Q: A tryptophan sits on a strand in the binding site of this MmcQ/YjbR family DNA-binding protein from Hamadaea. How does a 72-residue minibinder meet it?

The target sequence is: MSDAQTARRLGLELPEAEDHSSAGFVQLRVRGKQFAWTFLDRAEPSGPREPEINVLAIRCTAADKQALLASDAEKFFTTDHYRGFPAILVRLAKVDDDELRELLIEGWRCQVPKKLAKEFDARHGA

The starting binder is: MVEFSKEQIERMVDRAYPFLSDKDPRFKPLLEELRRRAEGGLDTDAIDRLADKYFNGEQQAFFFLNIFYASQ

In silico complex, binder last:
């Protein structure tokens, strides 16, 4: 079981990670590109948005999104709004910290040059 | 401070458009203004200030920026 503060901490361990979080909202970027953020849900199209503190959006490839959605619907989901968008919605209460770390690494990898990703992999046993 | 080129801004606008344009009526005009201002590039401070101008600190700014910055 993980939470938003853990997600923020784990994501900030990644090279060049930038913390743009505020007021309980996670917003993590690398080189200006967002890779993890608190999901904002809305009951009506024009209504106010409400943060889902325990739901984190994480950047991913389309292939990884399909695989994650198929693997465990209690952990991973999407909405009609997010269906074609390259991010997976994660229920933080349903994942452990090791799993969350791997998801954050893959989100960060989507947003960095291949050279930085290779340097990271070399230091972390890939 | 991160700066995005004209081409990067145009790509981000194009990728974000189908996910933003029909939600809040202010999202589409903001995407169009970002494209108009893209000449010479935009940094994150300029982008954030434009969103704040359109949303006056409302949470819609965070929704917009989350999608926009993730759109590359």
């Amino acid at each position: 079981m993980s939470d938003a503060q853990t997600a923020r901490r784990l994501g900030l361990e990644l090279p060049e990670a930038e913390d743009h979080s505020s007021a309980g909202f996670v917003q993590l970027r690398v080189r200006g590109k967002q890779f993890a953020w608190t999901f904002l849900d809305r009951a009506e199209p024009s209504g106010p948005r409400e943060p889902e503190i325990n739901v984190l959006a994480i950047r991913c490839t389309a292939a990884d999104k399909q695989a994650l959605l198929a693997s465990d619907a209690e952990k991973f989901f999407t909405t009609d709004h997010y269906r074609g968008f390259p991010a997976i919605l994660v229920r933080l209460a349903k994942v452990d910290d090791d799993e969350l770390r791997e998801l954050l690494i893959e989100g960060w990898r989507c947003q960095v040059p291949k050279k930085l990703a290779k340097e990271f992999d070399a230091r972390h046993g890939a | 401070m991160v700066e995005f080129s004209k081409e990067q801004i145009e790509r981000m606008v194009d990728r974000a458009y189908p996910f933003l344009s029909d939600k809040d009526p202010r999202f589409k005009p903001l995407l169009e203004e970002l494209r108009r201002r893209a000449e010479g590039g935009l940094d994150t401070d300029a982008i954030d200030r434009l969103a704040d101008k359109y949303f006056n600190g409302e949470q819609q700014a965070f929704f917009f920026l989350n999608i926009f910055y993730a759109s590359q």

A: That tryptophan is target W37, and N66 and A70 of the binder's fourth helix rest against it. Binder F19, I67 and A70 gather around target F85, while the binder's N-terminal loop lies against target R31 and G32. These structures, like every gain, loss or tie that follows, are computed estimates rather than measurements.

Q: Compared with the start, does the binder variant with V2H and F62H bind better?

A: Yes, predicted binding improves, and this becomes the working design. H2 keeps valine's contacts with target R31 and G32. On helix 4, position 62 shifts from target Q27 to F25, and its neighbour F63 gains target Y82. Neither replacement can be credited alone.

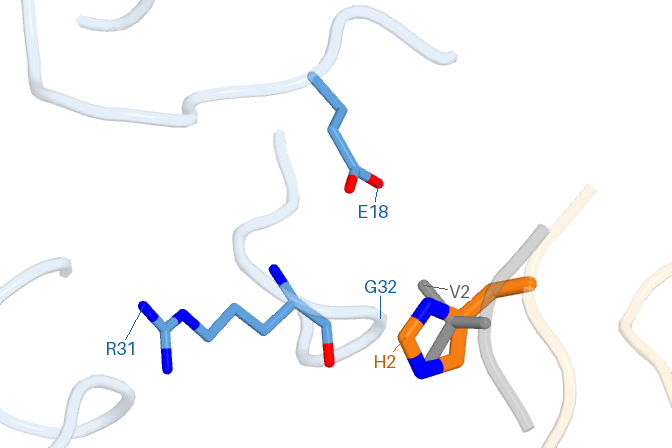
V2H beside target E18, R31 and G32, with the old side chain gray, the new one orange and target residues blue. Only one of the repeated predictions is pictured each time, with dashes for its possible hydrogen bonds; the text follows the consensus of the predictions, so the two can differ.

Q: Would you class Y69M with A70V as enhancing, neutral or detrimental?

A: Strongly detrimental to predicted affinity. Binder Y69 normally leans on target R29 and pairs backbones with Q34, while binder A70 touches target W37 and F85. The variant cannot be placed reliably, so there are no new contacts to explain the loss.

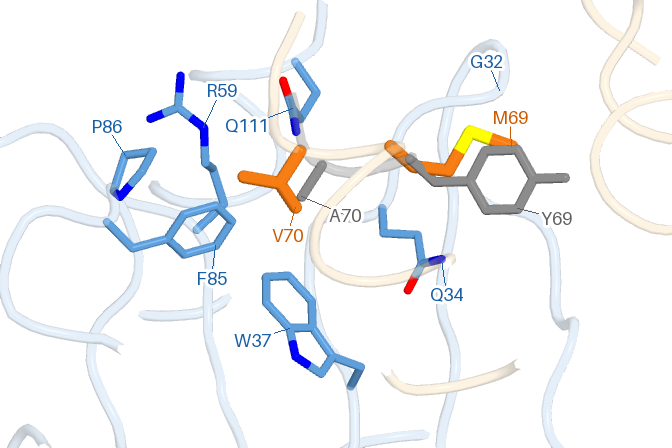
Y69M and A70V with target Q34, W37, R59 and F85.

Q: Is binding preserved, improved or reduced after F4I?

A: Improved in the prediction, so I4 is kept. This loop residue now only grazes target G32, where phenylalanine sits snugly. Elsewhere, binder D48 gains a salt bridge to target R29 and the F19 backbone a hydrogen bond to target H81, though some other contacts lapse. The smaller side chain may let the binder settle differently.

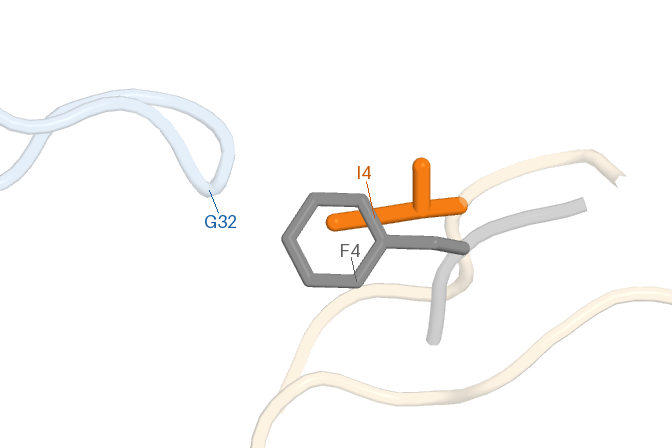
F4I beside target G32.

Q: Do H2R and I67M improve on the working design?

A: No, predicted binding falls sharply. In the working design, H2 hydrogen-bonds to target E18, and I67 fits against the target's aromatic Y82 and F85. No dependable arrangement emerges for the variant, and either replacement could be responsible.

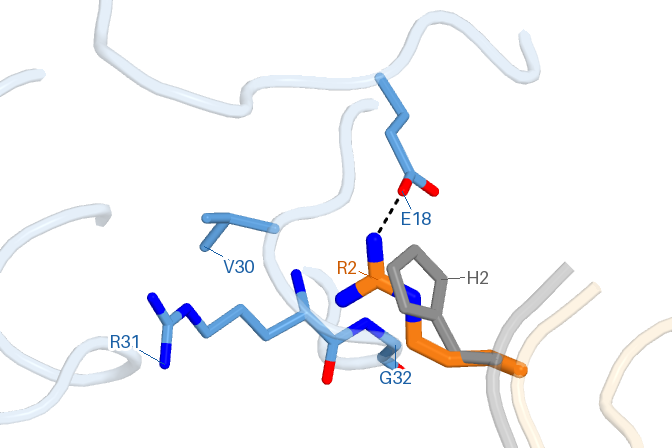
H2R with target E18, R31 and G32.

Q: How would you classify D24N with A61R?

A: Enhancing, as modelled, and both carry forward. Neither old residue has a steady partner. Now loop residue N24 hydrogen-bonds to target E44, while R61 on helix 4 just brushes target Q27. Binder F27 also reaches target A43, and Q59 engages target L40 and R42. Removing a negative charge near E44 plausibly helps this target loop approach, but the replacements are not tested apart.

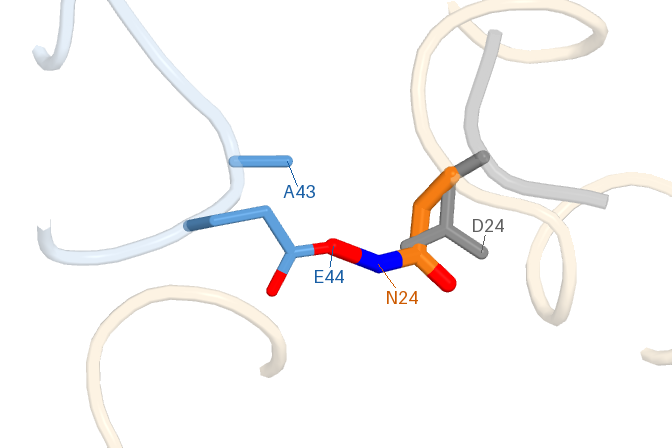
D24N with target A43 and E44.

Q: Does binding hold, rise or fall with N66D?

A: It is predicted to fall steeply, with no trustworthy placement. Binder N66 hydrogen-bonds to target Q27 and Q34 while lying against W37. Aspartate has nearly the same shape, so losing the amide's hydrogen-bond donor or adding a charge there is the likely cost.

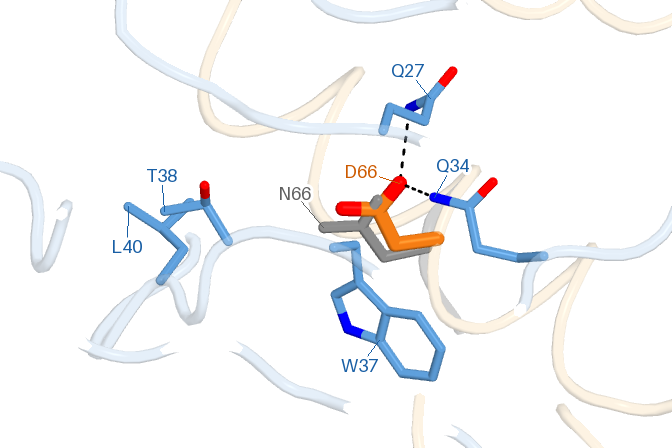
N66D with target Q27, Q34, W37 and T38.

Q: Is the K23Y and N66W variant a better binder than the working design?

A: No, it is expected to bind far more weakly. Binder K23, in a loop, ordinarily touches target H81, and N66 bonds to target Q27 and Q34. Tryptophan may be too bulky at 66, but the variant's position is uncertain and K23Y could contribute.

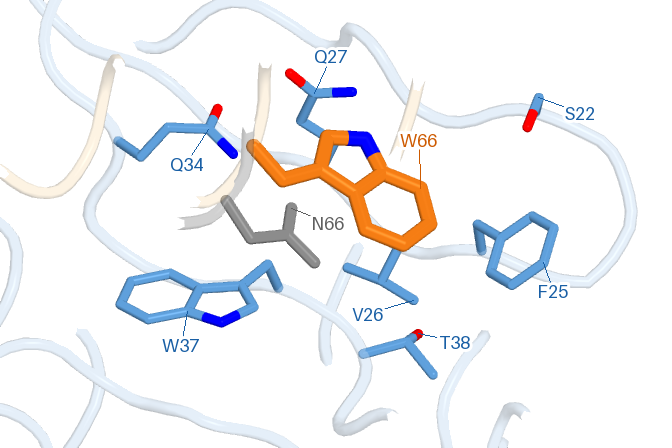
N66W with target F25, Q27, Q34 and W37.

Q: Are Q60K and Q72K together enhancing, neutral or detrimental?

A: Detrimental, by a large computed margin. Binder Q60 hydrogen-bonds to target E44 and the A43 backbone, whereas K60 merely skims target P45, and binder N24 loses E44 too. At the binder's C-terminus, K72 stays against target K33 but trades a bond to the G32 backbone for one to C110. Lysine might seem suited to a nearby glutamate, yet no salt bridge appears.

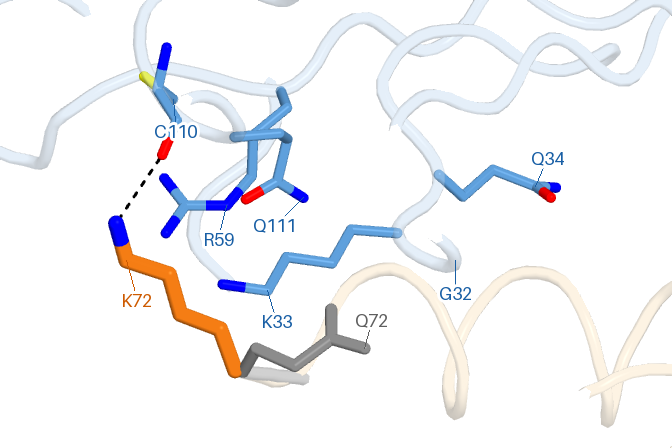
Q72K with target G32, K33 and C110.

Q: Is binding preserved, improved or reduced by A70V alone?

A: Improved, the prediction says, and V70 joins the working design. Valine keeps target W37 and F85 and adds P86, while its backbone bonds to target Q111 instead of R59. Its extra methyl groups probably fill this hydrophobic patch better. That casts suspicion on Y69M in the earlier pair, although the surrounding design also differs.

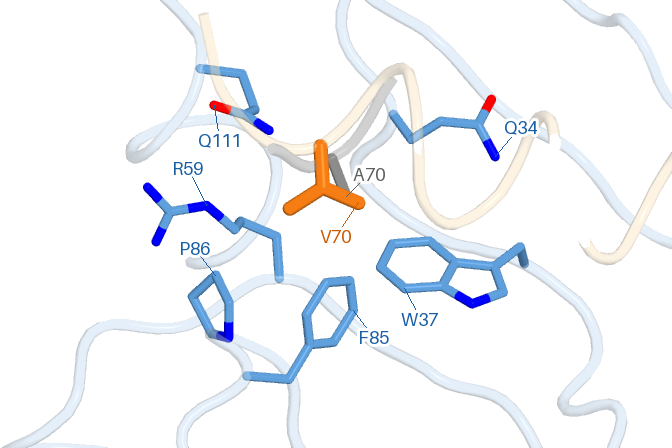
A70V with target W37, F85, P86 and Q111.

Q: Does Q59W with N66M improve binding?

A: No, predicted binding is on a par, and neither is adopted. W59 keeps glutamine's contacts and spreads onto target F25, P51 and I53. M66 gives up the amide's hydrogen bonds but lies along target W37, F39 and L40, with its backbone bonded to Q34. Added packing may offset the lost polar contacts.

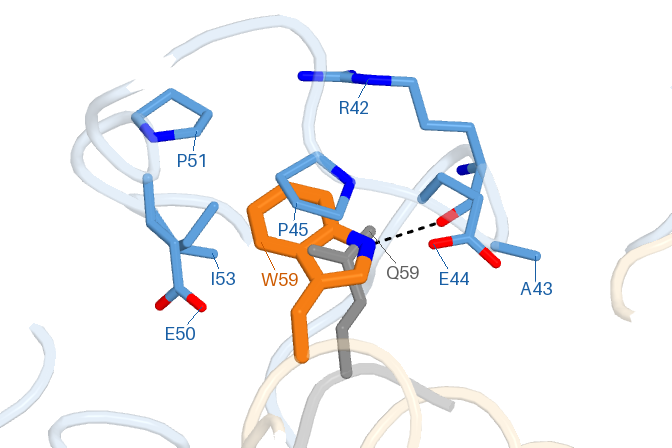
Q59W with target R42, E44, P45, P51 and I53.

Q: Which class of effect fits Q60H with N66Y?

A: Heavily detrimental to modelled affinity. The pair replaces both the glutamine holding target A43 and E44 and the asparagine bonded to target Q27, Q34 and the T38 backbone. Where the new rings would sit is unresolved.

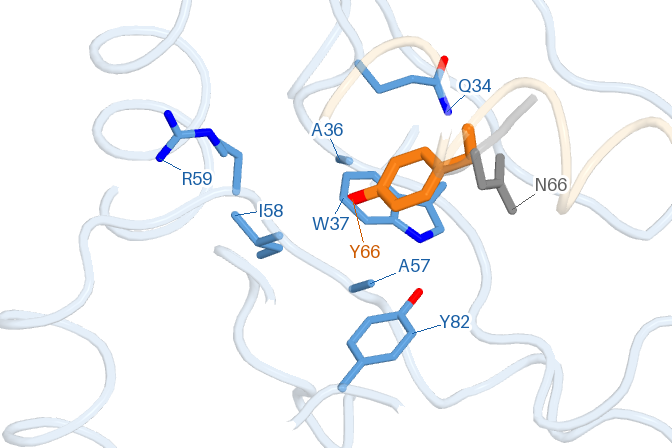
N66Y, overlaid on the working design's pose, with target Q34, W37, R59 and Y82.

Q: Where does binding stand after Q60Y and V70A?

A: Greatly reduced, by the computed estimate. Y60 touches target P48 in place of A43 and E44, and binder N24 and Q59 lose their hydrogen bonds to that loop. Returning to A70 also surrenders target P86, so both replacements may hurt.

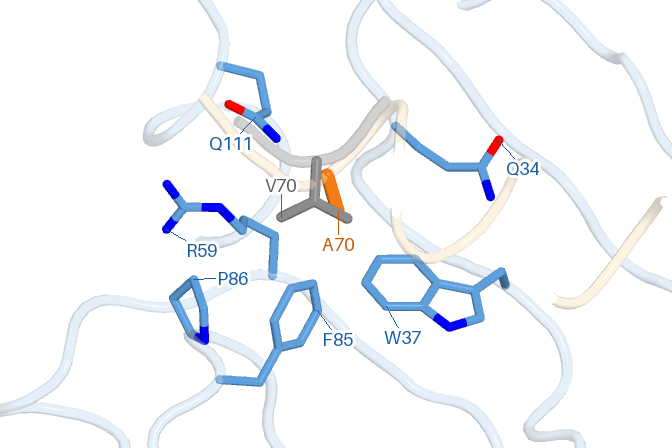
V70A with target W37, R59, F85 and P86.

Q: Against the working design, do N66Y and V70D bring an improvement?

A: No, predicted binding drops severely, and the binder finds no convincing seat. The N66 amide that bonds to target Q27, Q34 and T38 is gone, and a charge replaces valine beside target W37, F85 and P86. Either is a plausible cause.

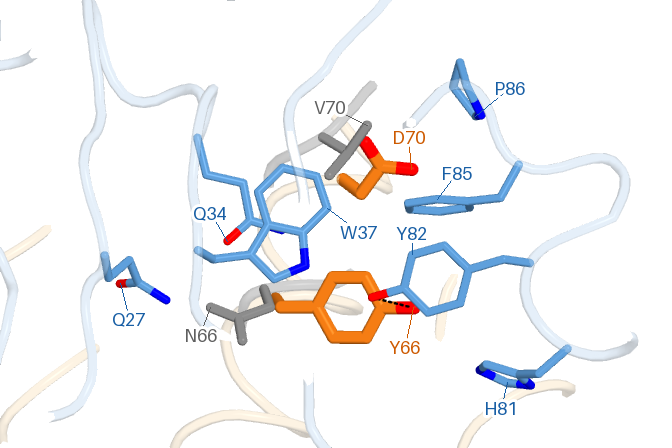
N66Y and V70D with target Q27, Q34, W37, F85 and P86.

Q: Is F63L with Q72H enhancing, neutral or detrimental?

A: Detrimental in the model. Binder F63 spans target L40, R42, A43 and H81, whereas leucine reaches only L40. H72 still touches target K33 but lacks glutamine's bond to the G32 backbone. The decline may reflect both losses.

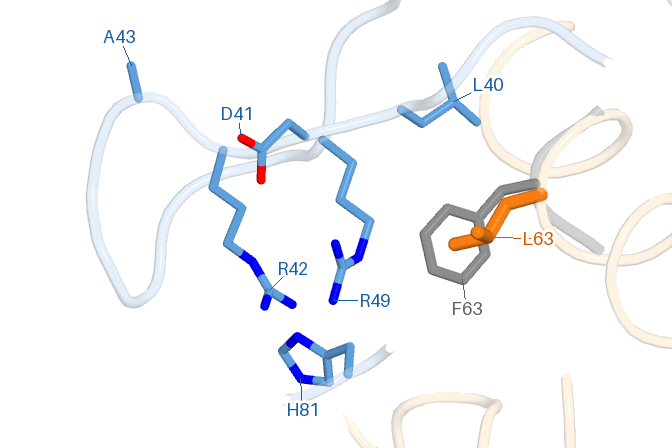
F63L with target L40, R42, A43 and H81.

Q: Do F63Y and N66D preserve, improve or reduce binding?

A: They reduce predicted binding. Y63 keeps target L40, R42 and A43 but loses H81. D66 hydrogen-bonds to target W37 and Y82 instead of Q27, Q34 and T38. Aspartate can therefore find partners in this setting, though they apparently do not make up for what is lost.

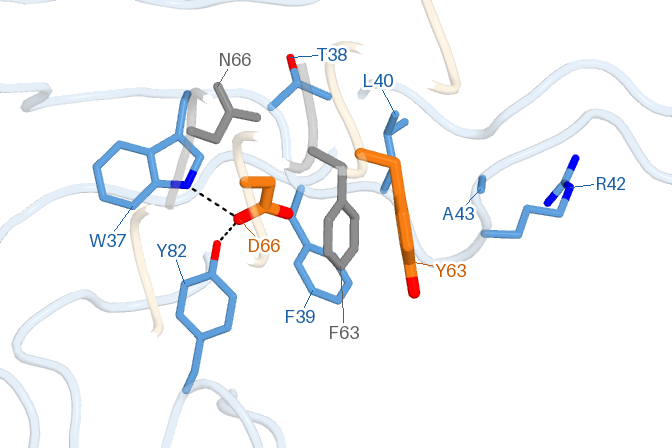
F63Y and N66D with target W37, L40, R42 and Y82.

Q: Does the N66H variant bind better than the working design?

A: No, computed binding is much weaker. Histidine also bonds to target W37 and Y82, abandoning Q27, Q34 and T38. Since it is the only replacement and is usually uncharged, it suggests that the placement of hydrogen bonds matters here, beyond any effect of charge.

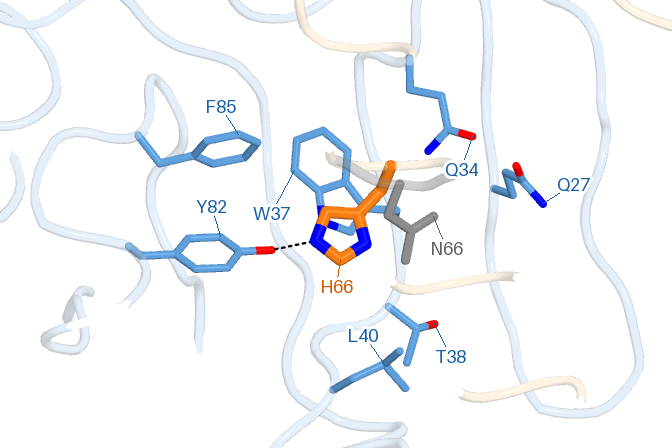
N66H with target Q27, Q34, W37 and Y82.

Q: How would you class Q59K with L65R?

A: Very detrimental to expected affinity. K59 keeps target L40 and reaches F25 and P48, but loses E44, P45 and the bond to the R42 backbone. Binder L65 makes only glancing contact, whereas R65 puts a positive charge near target R29. Repulsion and a looser hold on the loop may both contribute.

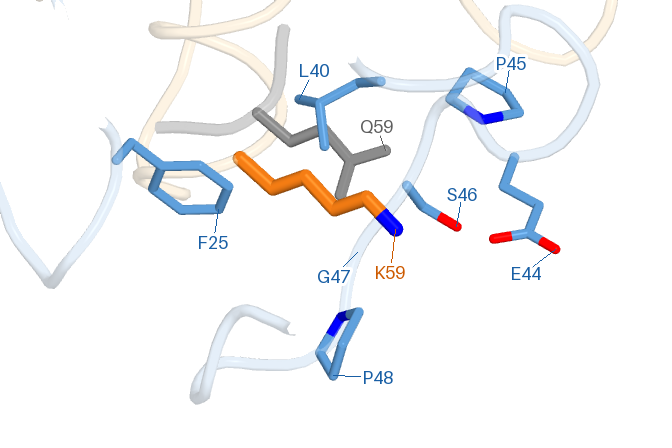
Q59K with target F25, L40, E44, P45 and P48.

Q: Which design comes out best overall?

A: The one carrying V2H, F4I, D24N, A61R, F62H and A70V. It is predicted to bind far better than the start, and its interface is modelled with confidence.

Its sequence is: MHEISKEQIERMVDRAYPFLSDKNPRFKPLLEELRRRAEGGLDTDAIDRLADKYFNGEQQRHFFLNIFYVSQ

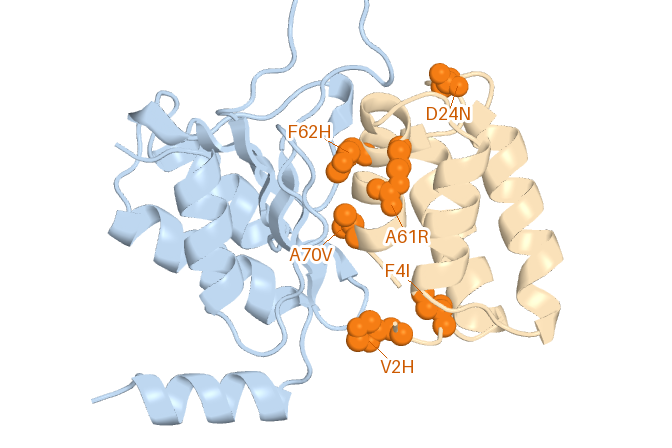
The whole final complex, with the target pale blue, the binder pale orange and side chains that differ from the start as orange spheres.

Q: What does this target want from a binder?

A: The predictions favor an interface carried by helix 4. Binder position 70 suits a compact hydrophobic side chain, valine over alanine, against target W37, F85 and P86. Position 66 suits asparagine, whose neutral amide bonds to target Q27, Q34 and T38. Of the alternatives tried, only methionine breaks even, and that is alongside Q59W.

Toward the target loop from L40 to P45, they favor neutral amides at binder 24, 59 and 60 and phenylalanine at 63, though that evidence comes from paired replacements. The same caution applies to keeping binder H2, H62, Y69 and Q72, while isoleucine at 4 helps on its own.

They disfavor aspartate or histidine at binder 66 and, less certainly, large aromatic rings there, a negative charge at 70, a positive charge facing target R29, and replacements that pull binder 60 away from target A43 and E44.